Side-chain swaps in a minibinder against a Sphaeropleales cyclic phosphodiesterase

The target is a cyclic phosphodiesterase from Sphaeropleales, possibly a single domain of it, with the sequence: MTENYSIWIKPSGYKYNKLQQEIATQAKEYGAPLFEPHVTLLPDIQGDEEQIIATMQQLAQETKKFRINFLNVVQGSSFHKCVYILVAKEQAIMAAGAAAQQAFGKAPADYMPHLSLLYADVDDTACTASQQAAVQRLYGEGSDYKTLLTDNGFVAEAISLWYTPVEDRSLASWKQVAECPLS

The starting design is a 72-residue minibinder: VSEEEEAAEERLREYRRIARQLQQVLRELAARADDDGDGGGSSARARDFIRRQNELAKVIQKRFYSDDDDFF

Predicted complex (target, then binder):
């Protein structure tokens, strides 16, 4: 299997902790793997790790810090997109996604920014229940919701390179290998 | 302005309109949370706002977020 890497944008501080708590709650309820909260900037990168890091460093130097805004929680139909937060397709994140595609020689593709909350193969009923529970915990009454309701997003301050072999559904091999601050 | 440019501008305007509606519903939900002494009426309105959010989120997802490529 060729090496498979991804470039992630992670929230920090309270936003990281709140979103990690939601991921952990979902993982416990459905017996699903844990992962760190992130917006994928570019998936499915192959090649020499040192060269990938060097390219990512140049990309980071050319990318100013920018705001990521959330829309709401939705459900999907695949293991890696079972329940997730839609990220607004604003100019800065879409430009950063396109720059990442170009830097790694990828064919231009529609970038669909999101932040996953659950990786699972569950039926549609369970996925819908999970989505509704996430909306309630993050935005509903009795949640610690004021942070997201008053500031529904975070500032992208760094990008990180992750080793993410897609065939490992336990995520045990997934790890961060580098991080670069944005400009 | 070409027909392609006009279509792209119209699509961008439609995206922004729906995204603004989502943000407006979120602001209304936040306002209800600050006014939480309202009891049962407040809970029913919060459920209505969450339902509106879900409906708008499904619309914007279906129209503007392809389901066919991304993972994690």
């Amino acid at each position: 299997m060729t090496e498979n890497y991804s470039i992630w944008i992670k929230p920090s501080g309270y936003k990281y902790n709140k979103l990690q708590q939601e991921i952990a709650t979902q993982a416990k309820e459905y017996g699903a793997p844990l992962f760190e909260p992130h917006v994928t900037l570019l998936p499915d990168i192959q090649g020499d790790e040192e060269q990938i890091i060097a390219t990512m460093q140049q990309l980071a130097q050319e990318t100013k810090k920018f705001r990521i805004n959330f829309l709401n929680v939705v459900q999907g139909s695949s293991f890696h997109k079972c329940v997730y937060i839609l990220v607004a397709k604003e100019q800065a994140i879409m430009a950063a996604g396109a720059a990442a595609q170009q830097a790694f020689g990828k064919a231009p593709a529609d970038y669909m920014p999101h932040l996953s909350l659950l990786y699972a193969d569950v039926d549609d009923t369970a996925c819908t229940a999970s989505q509704q529970a996430a909306v309630q915990r993050l935005y509903g009454e009795g949640s610690d919701y004021k942070t997201l309701l008053t500031d529904n997003g975070f500032v992208a301050e760094a990008i990180s390179l992750w080793y993410t072999p897609v065939e490992d559904r336990s995520l045990a091999s997934w790890k961060q290998v580098a991080e670069c601050p944005l400009s | 302005v070409s027909e392609e440019e006009e279509a792209a501008e119209e699509r961008l305007r439609e995206y922004r309109r729906i995204a603004r509606q989502l943000q407006q519903v979120l602001r209304e939900l936040a306002a209800r949370a600050d006014d939480d002494g309202d009891g049962g009426g407040s809970s029913a309105r919060a459920r209505d706002f969450i339902r509106r959010q879900n409906e708008l989120a499904k619309v914007i997802q279906k129209r503007f977020y392809s389901d066919d490529d991304d993972f994690f």

All structures here are computed rather than measured, as is every judgment of whether a swap strengthens, weakens or preserves binding.

The first variant carries Y65V. Tyr65, in the binder's C-terminal loop, lies against the target's Leu71, Leu86, Lys89 and Met112 and hydrogen-bonds to the backbone of Val87. The predicted interface is far worse than that of the reference, meaning the best design so far, here the starting one. The variant cannot be placed reliably on the target. Valine presumably lacks both the reach to cover these residues and the hydroxyl for the bond.

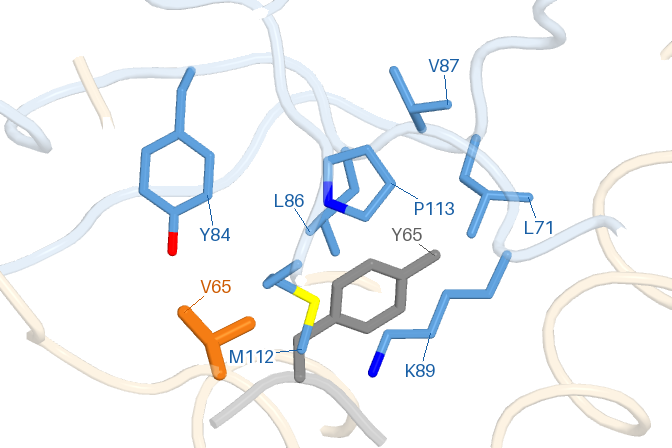
Y65V beside the target's Leu71, Leu86, Val87, Lys89 and Met112, with the old side chain gray, the new one orange and target residues blue. Only one of the repeated predictions is pictured each time, with dashes for its possible hydrogen bonds; a bond that most other predictions lack is treated as absent in the text.

A33G and F72S are tried together. Ala33, in the binder's first helix, touches the target's Tyr145. The terminal Phe72 sits among the target's His80, Tyr119, Thr164, Val166 and Trp174, its backbone bonded to His38 and Thr40. In terms of predicted binding, the pair leaves the binder far inferior to the reference. No dependable pose emerges. Serine would leave a largely aromatic pocket underfilled, and glycine may loosen the helix, but the two effects cannot be separated.

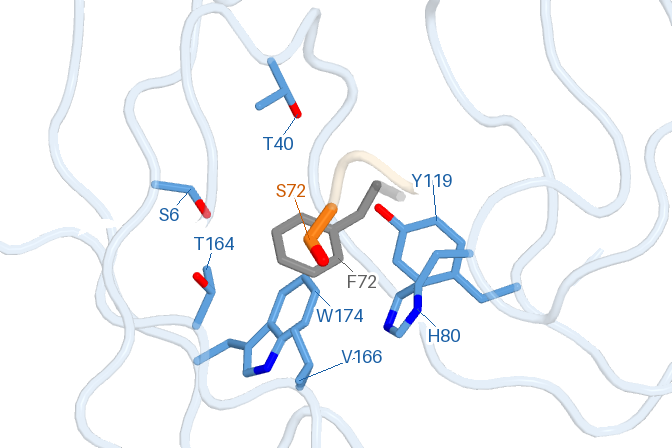
F72S amid the target's His80, Tyr119, Thr164, Val166 and Trp174.

The next variant combines Y15L and Q61S. Tyr15, in the first helix, rests on the target's Lys89 and bonds to its backbone. Gln61, in the second, lies over the target's Val74 and Leu86 and hydrogen-bonds to Tyr84 and the Gln75 backbone. With these swaps, the complex is predicted to form far less readily, and its arrangement is uncertain. Leucine has no hydroxyl and serine is probably too short to replace glutamine, so either could be responsible.

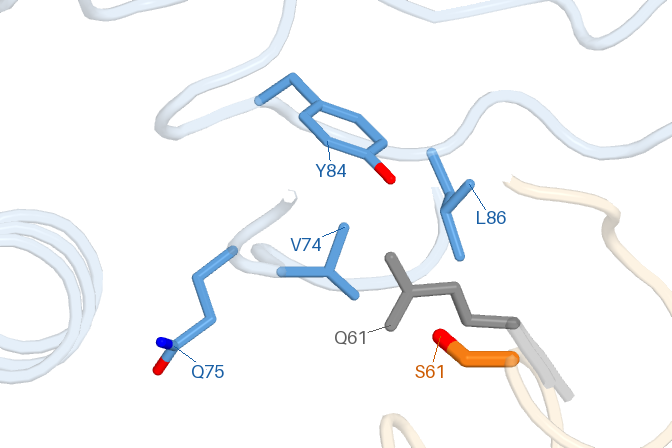
Q61S with the target's Val74, Gln75, Tyr84 and Leu86.

D34E and S43K alter two polar contacts: Asp34, in the first helix, forms a salt bridge with the target's Lys146, and Ser43, in the second, hydrogen-bonds to its Glu141. Binding is expected to increase, and this variant becomes the reference. Glu34 makes no lasting contact and Lys43 only grazes Glu141, so the contacts do not explain the gain. A positive charge near the glutamate may help, but neither swap is tested alone.

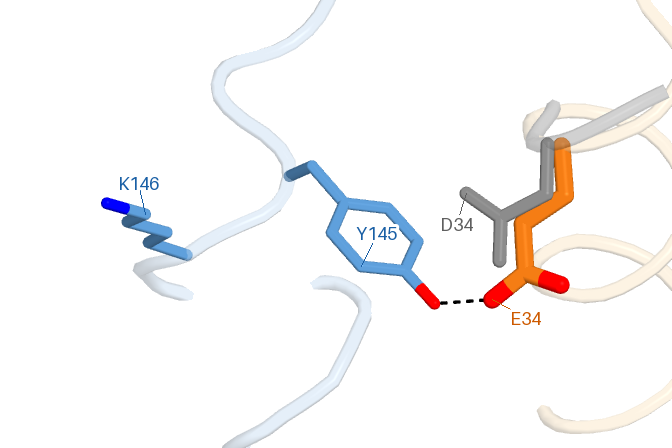
D34E near the target's Tyr145 and Lys146.

Y65I and D68W both fall in the binder's C-terminal loop. Tyr65 contacts the target's Leu86, Val87, Lys89 and Met112, while the backbone of Asp68 bonds to its Lys81. Computationally, this binder compares very unfavorably with the reference, and it finds no convincing placement. Isoleucine plausibly shares valine's shortcomings, although the bulky tryptophan may contribute.

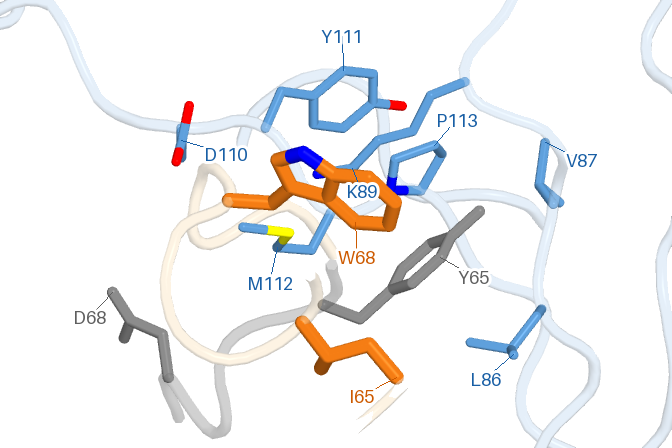
Y65I and D68W, laid onto the earlier design's pose, with the target's Leu86, Val87, Lys89, Tyr111 and Met112.

A33H enlarges a first-helix alanine that has no consistent target contact in the present reference. Predicted binding strength seems about level, and the reference is kept. His33 reaches the target's Tyr145 and Leu149, which suggests that this edge of the interface has room for a ring but gains little from one.

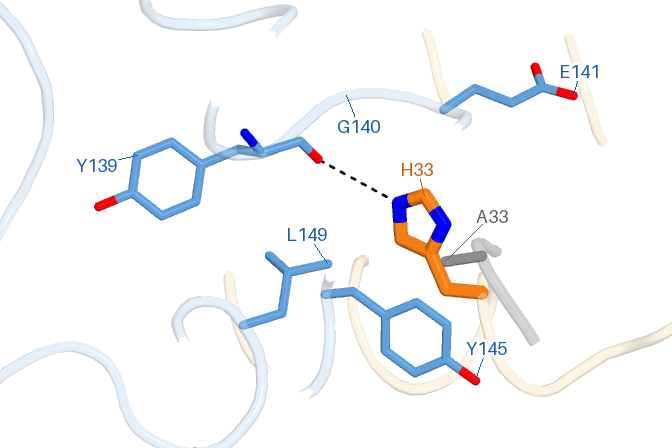
A33H beside the target's Tyr139, Tyr145 and Leu149.

F71G removes the side chain of the binder's penultimate residue, which leans on the target's Thr40, Pro43 and Tyr111. The predicted interface is better, and the swap is carried forward. Gly71 merely brushes Thr40 and Pro43, but the tail rearranges. The binder's Asp70 gains a salt bridge with the target's Lys81, and the Phe72 backbone trades bonds to the target's His38 and Tyr119 for one to Ser6. Glycine's flexibility may let its neighbors settle more favorably.

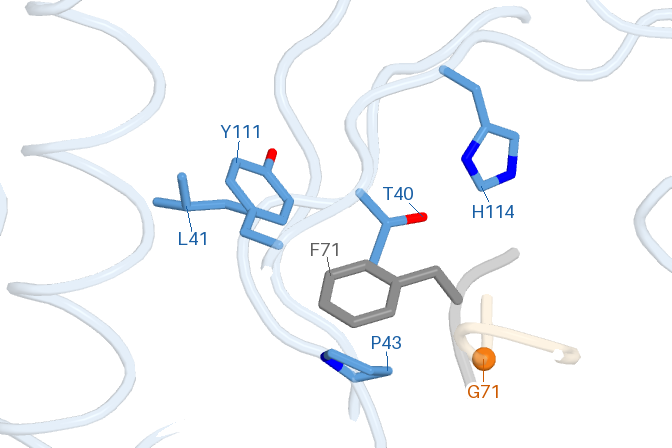
F71G with the target's Thr40, Pro43 and Tyr111.

D69L replaces an aspartate in the same tail that lightly touches the target's Ser78, His80 and Lys81. The swap presumably makes the binder inferior to the reference in predicted binding. Leu69 settles on the target's Met112, which the binder's Ser66 no longer touches, and both Asp68 and Asp70 lose their links to the target's Lys81. The hydrophobic side chain appears to draw the acidic tail away from its polar partners.

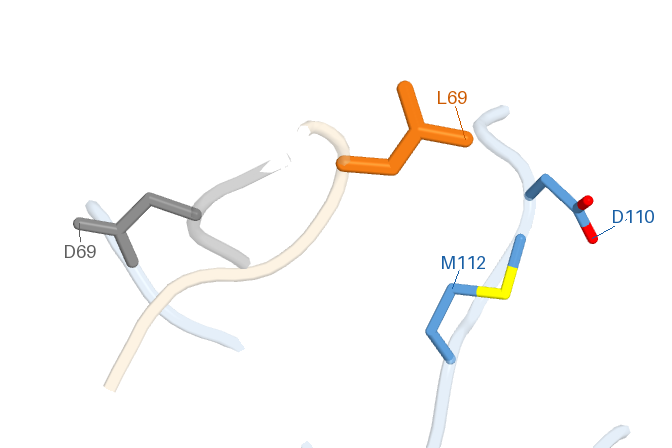
D69L near the target's Asp110 and Met112, with the old binder laid onto the new pose.

Q53M lies in the second helix, where Gln53 rests on the target's Asn72 and hydrogen-bonds to the Leu71 backbone. Upon this swap, the modelled complex forms more readily, giving a new reference. Met53 stays on Asn72, bonds to it through a backbone group and extends to the target's Tyr139. The binder's Ile50 also gains contact with Val135 and Tyr139. A flexible nonpolar chain probably completes a hydrophobic cluster between the target's strand and helix.

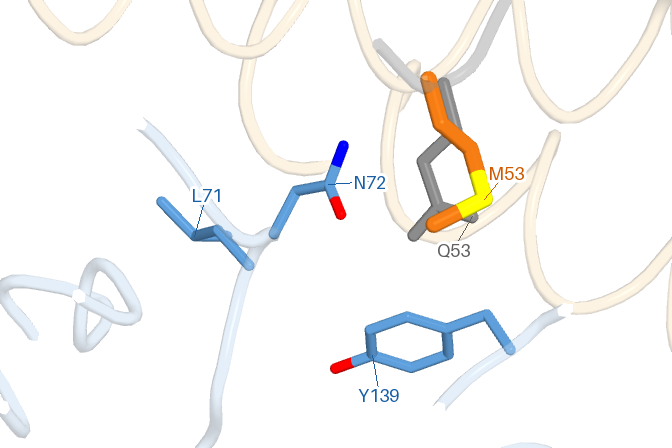
Q53M with the target's Leu71, Asn72 and Tyr139.

Y65V is now applied to this reference, in which Tyr65 still covers the target's Leu86, Lys89 and Met112 and bonds to the Val87 backbone. Binding is expected to decrease sharply, and again no reliable pose results. The gains elsewhere apparently cannot compensate for losing this tyrosine.

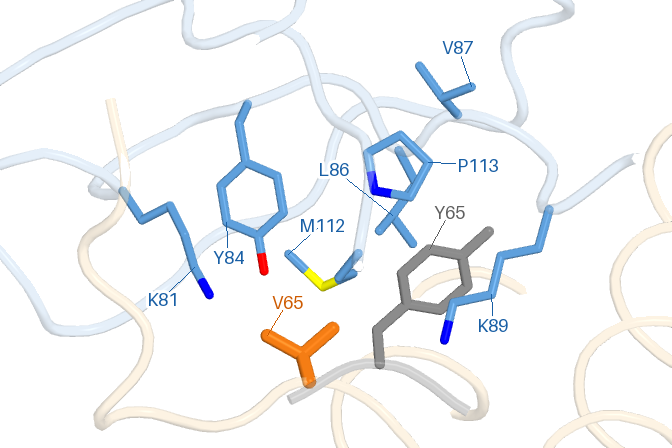
Y65V among the target's Leu86, Val87, Lys89 and Met112.

A57L enlarges a second-helix alanine that sits against the target's Asn72. The computed binding compares unfavorably with that of the reference. Leu57 touches the target's Leu71, Asn72 and Val74, and the binder's Tyr65 reaches Leu71. However, the binder's Leu26 loses Asn152, Ile50 loses Tyr139 and Met53 loses its bond to Asn72. The larger residue may act as a wedge, lifting the helices from their other contacts.

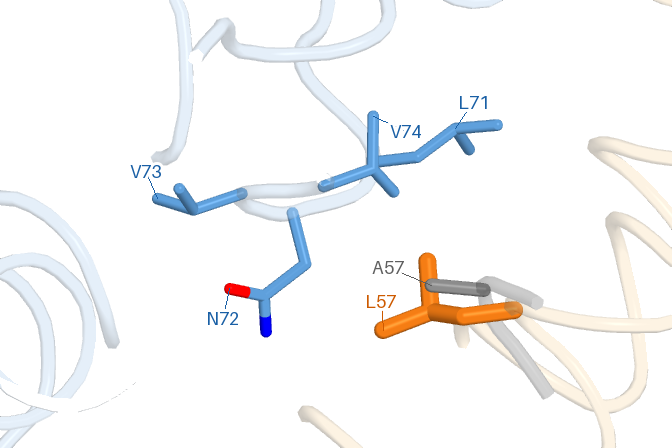
A57L against the target's Leu71, Asn72 and Val74.

L26M changes a first-helix leucine that contacts the target's Tyr139, Leu149 and Asn152. Predicted binding strength seems much the same, so leucine stays. Met26 keeps Tyr139 and Leu149 and exchanges Asn152 for Leu71, as might be expected of a nonpolar residue of similar size.

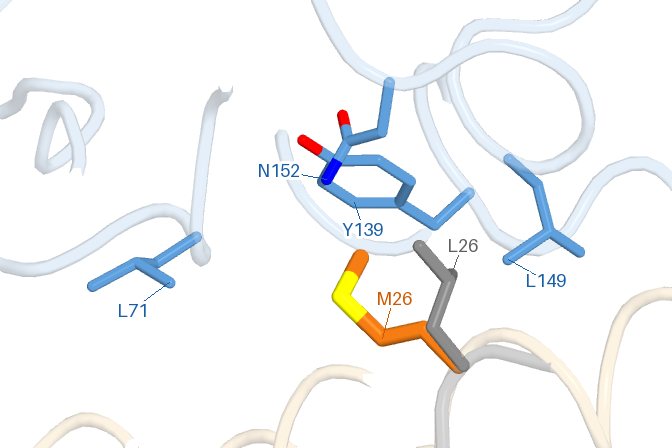
L26M with the target's Leu71, Tyr139, Leu149 and Asn152.

F64Y adds a hydroxyl to Phe64, which ends the second helix and has a backbone hydrogen bond with the target's Lys89. The predicted interface is likely equal to that of the reference, which is retained. Tyr64 keeps the same bond, and the hydroxyl finds no target partner, which probably explains the indifference.

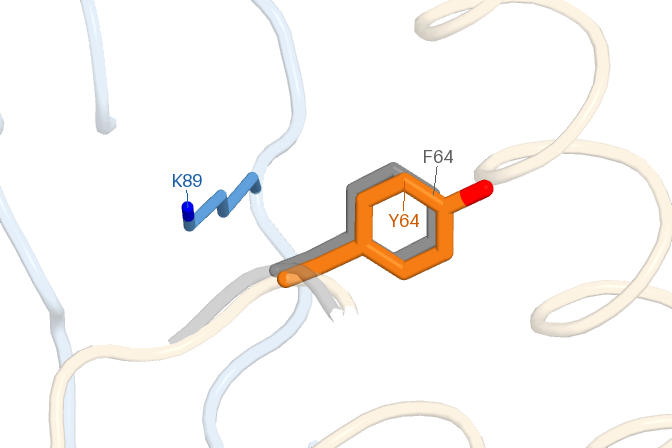
F64Y beside the target's Lys89.

F72Y makes the same addition at the terminus, where Phe72 nestles against the target's His80, Thr164, Val166 and Trp174, its backbone bonded to Ser6. In predicted binding the variant is on par with the reference and is not adopted. Tyr72 keeps all these partners except Thr164, touches Pro43 and adds bonds to Trp8 and Asp44. The binder's Asp70 and Gly71 gain contacts with the target's Pro43 and Tyr119, while Ser66, Asp67 and Asp69 lose bonds to its Lys81, Ser77 and His80, respectively. Gains and losses seem to cancel.

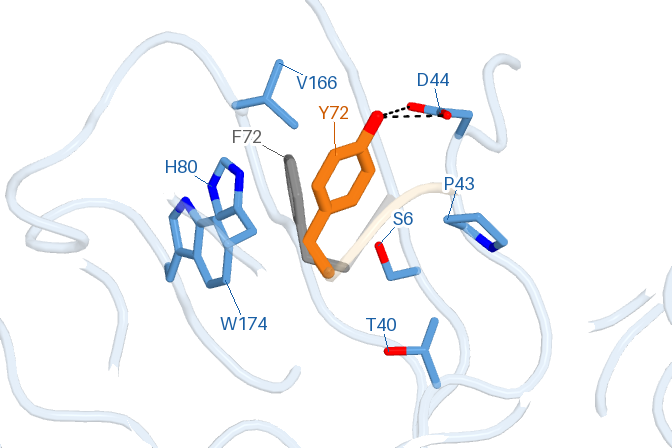
F72Y amid the target's Ser6, Pro43, Asp44, His80, Val166 and Trp174.

K43H and I50S both affect the second helix, where Lys43 skims the target's Glu141 and Ile50 lies on its Val135 and Tyr139. The complex is predicted to form less readily. His43 remains in faint contact with Glu141, whereas Ser50 has no stable partner. Lost hydrophobic packing is the likelier cause, although the reduced charge at position 43 may also matter.

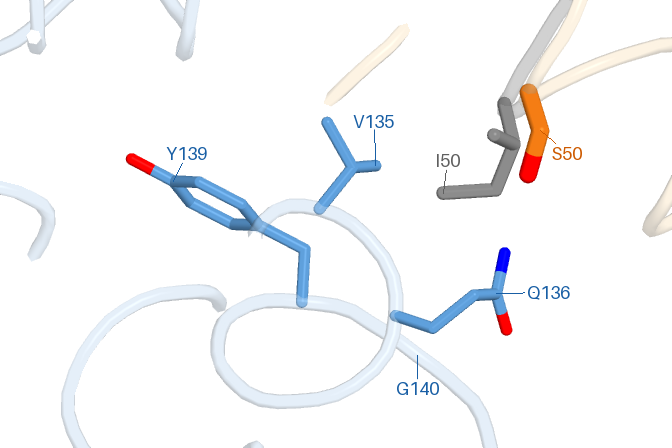
I50S near the target's Val135, Gln136 and Tyr139.

L26Q puts a polar residue where the binder's Leu26 meets the target's Tyr139, Leu149 and Asn152. Binding is expected to stay level, and the reference is unchanged. Gln26 hydrogen-bonds to Asn152 and the Leu71 backbone. Taken with the methionine variant, this suggests that polar bonds can stand in for packing here.

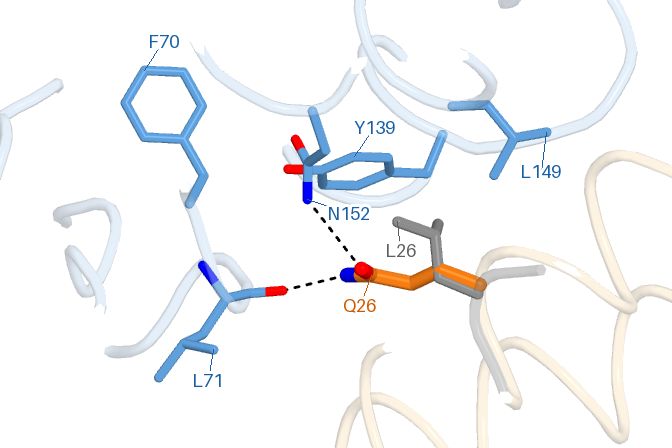
L26Q with the target's Leu71, Tyr139, Leu149 and Asn152.

Q23R replaces a first-helix glutamine that has only marginal contact with the target's Asn69 and Leu71. Computationally, the variant binds comparably to the reference and is set aside. Arg23 holds no persistent contact, consistent with a position that contributes little.

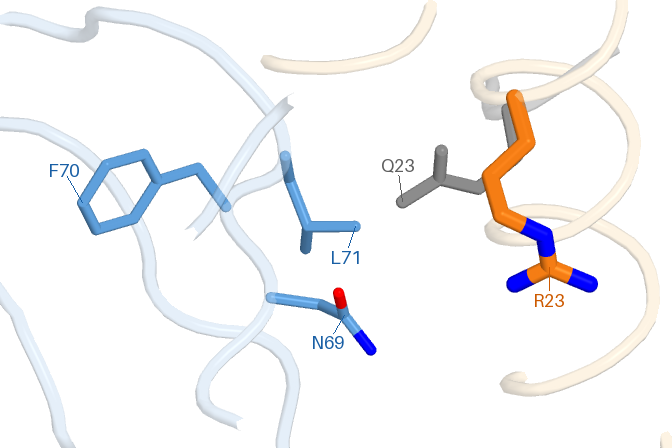
Q23R near the target's Asn69, Phe70 and Leu71.

A19N is paired with Y65F. Ala19, in the first helix, just reaches the target's Leu71, and Tyr65 retains its contacts with Leu86, Val87, Lys89 and Met112. Predicted binding strength seems far lower. Asn19 still only brushes Leu71, and Phe65 preserves the ring contacts but lacks the bond to Val87. The binder's Leu26 also loses the target's Leu149 and Asn152, and Ile50 loses Val135. The missing hydroxyl would fit every swap at position 65, though a role for A19N cannot be excluded.

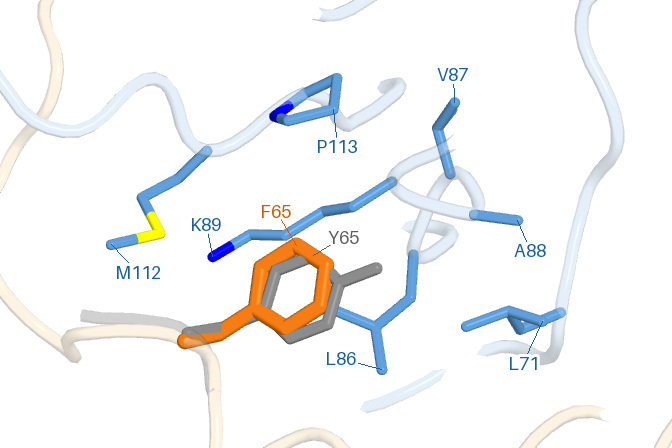
Y65F with the target's Leu86, Val87, Lys89 and Met112.

The best design overall carries D34E, S43K, Q53M and F71G. It has a confidently modelled interface and is predicted to bind far better than the start. Its sequence is: VSEEEEAAEERLREYRRIARQLQQVLRELAARAEDDGDGGGSKARARDFIRRMNELAKVIQKRFYSDDDDGF

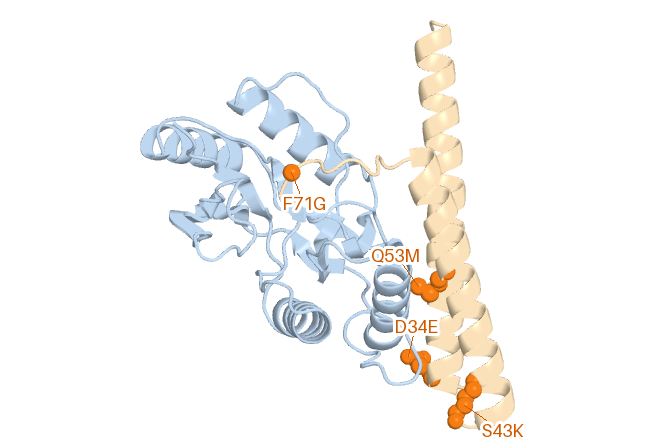
The final complex, with the target pale blue, the binder pale orange and the side chains that differ from the start as orange spheres.

Against this target, the predictions most clearly favor tyrosine at binder position 65, with a ring to cover Leu86, Lys89 and Met112 and a hydroxyl to reach the Val87 backbone. They also support keeping the hydrogen-bonding Tyr15 and Gln61, although these were only changed together. On the target's Val135 and Tyr139 they favor nonpolar side chains, Ile50 and Met53, with a small residue at 57 over Asn72. Binder position 26 accepts leucine, methionine or glutamine, and positions 23, 33 and 64 tolerate the single swaps tried. Glu34 and Lys43 are favored as a pair, for unclear reasons.

In the binder's tail, the predictions favor aspartates facing the target's His80 and Lys81, glycine at 71, and phenylalanine or tyrosine at 72 in the pocket by Trp174. They argue against replacing Tyr65, adding bulk at 57 or placing leucine at 69, and less certainly against serine at 50 or 72. Added contacts appear to be of little use when they displace those that neighboring residues already make.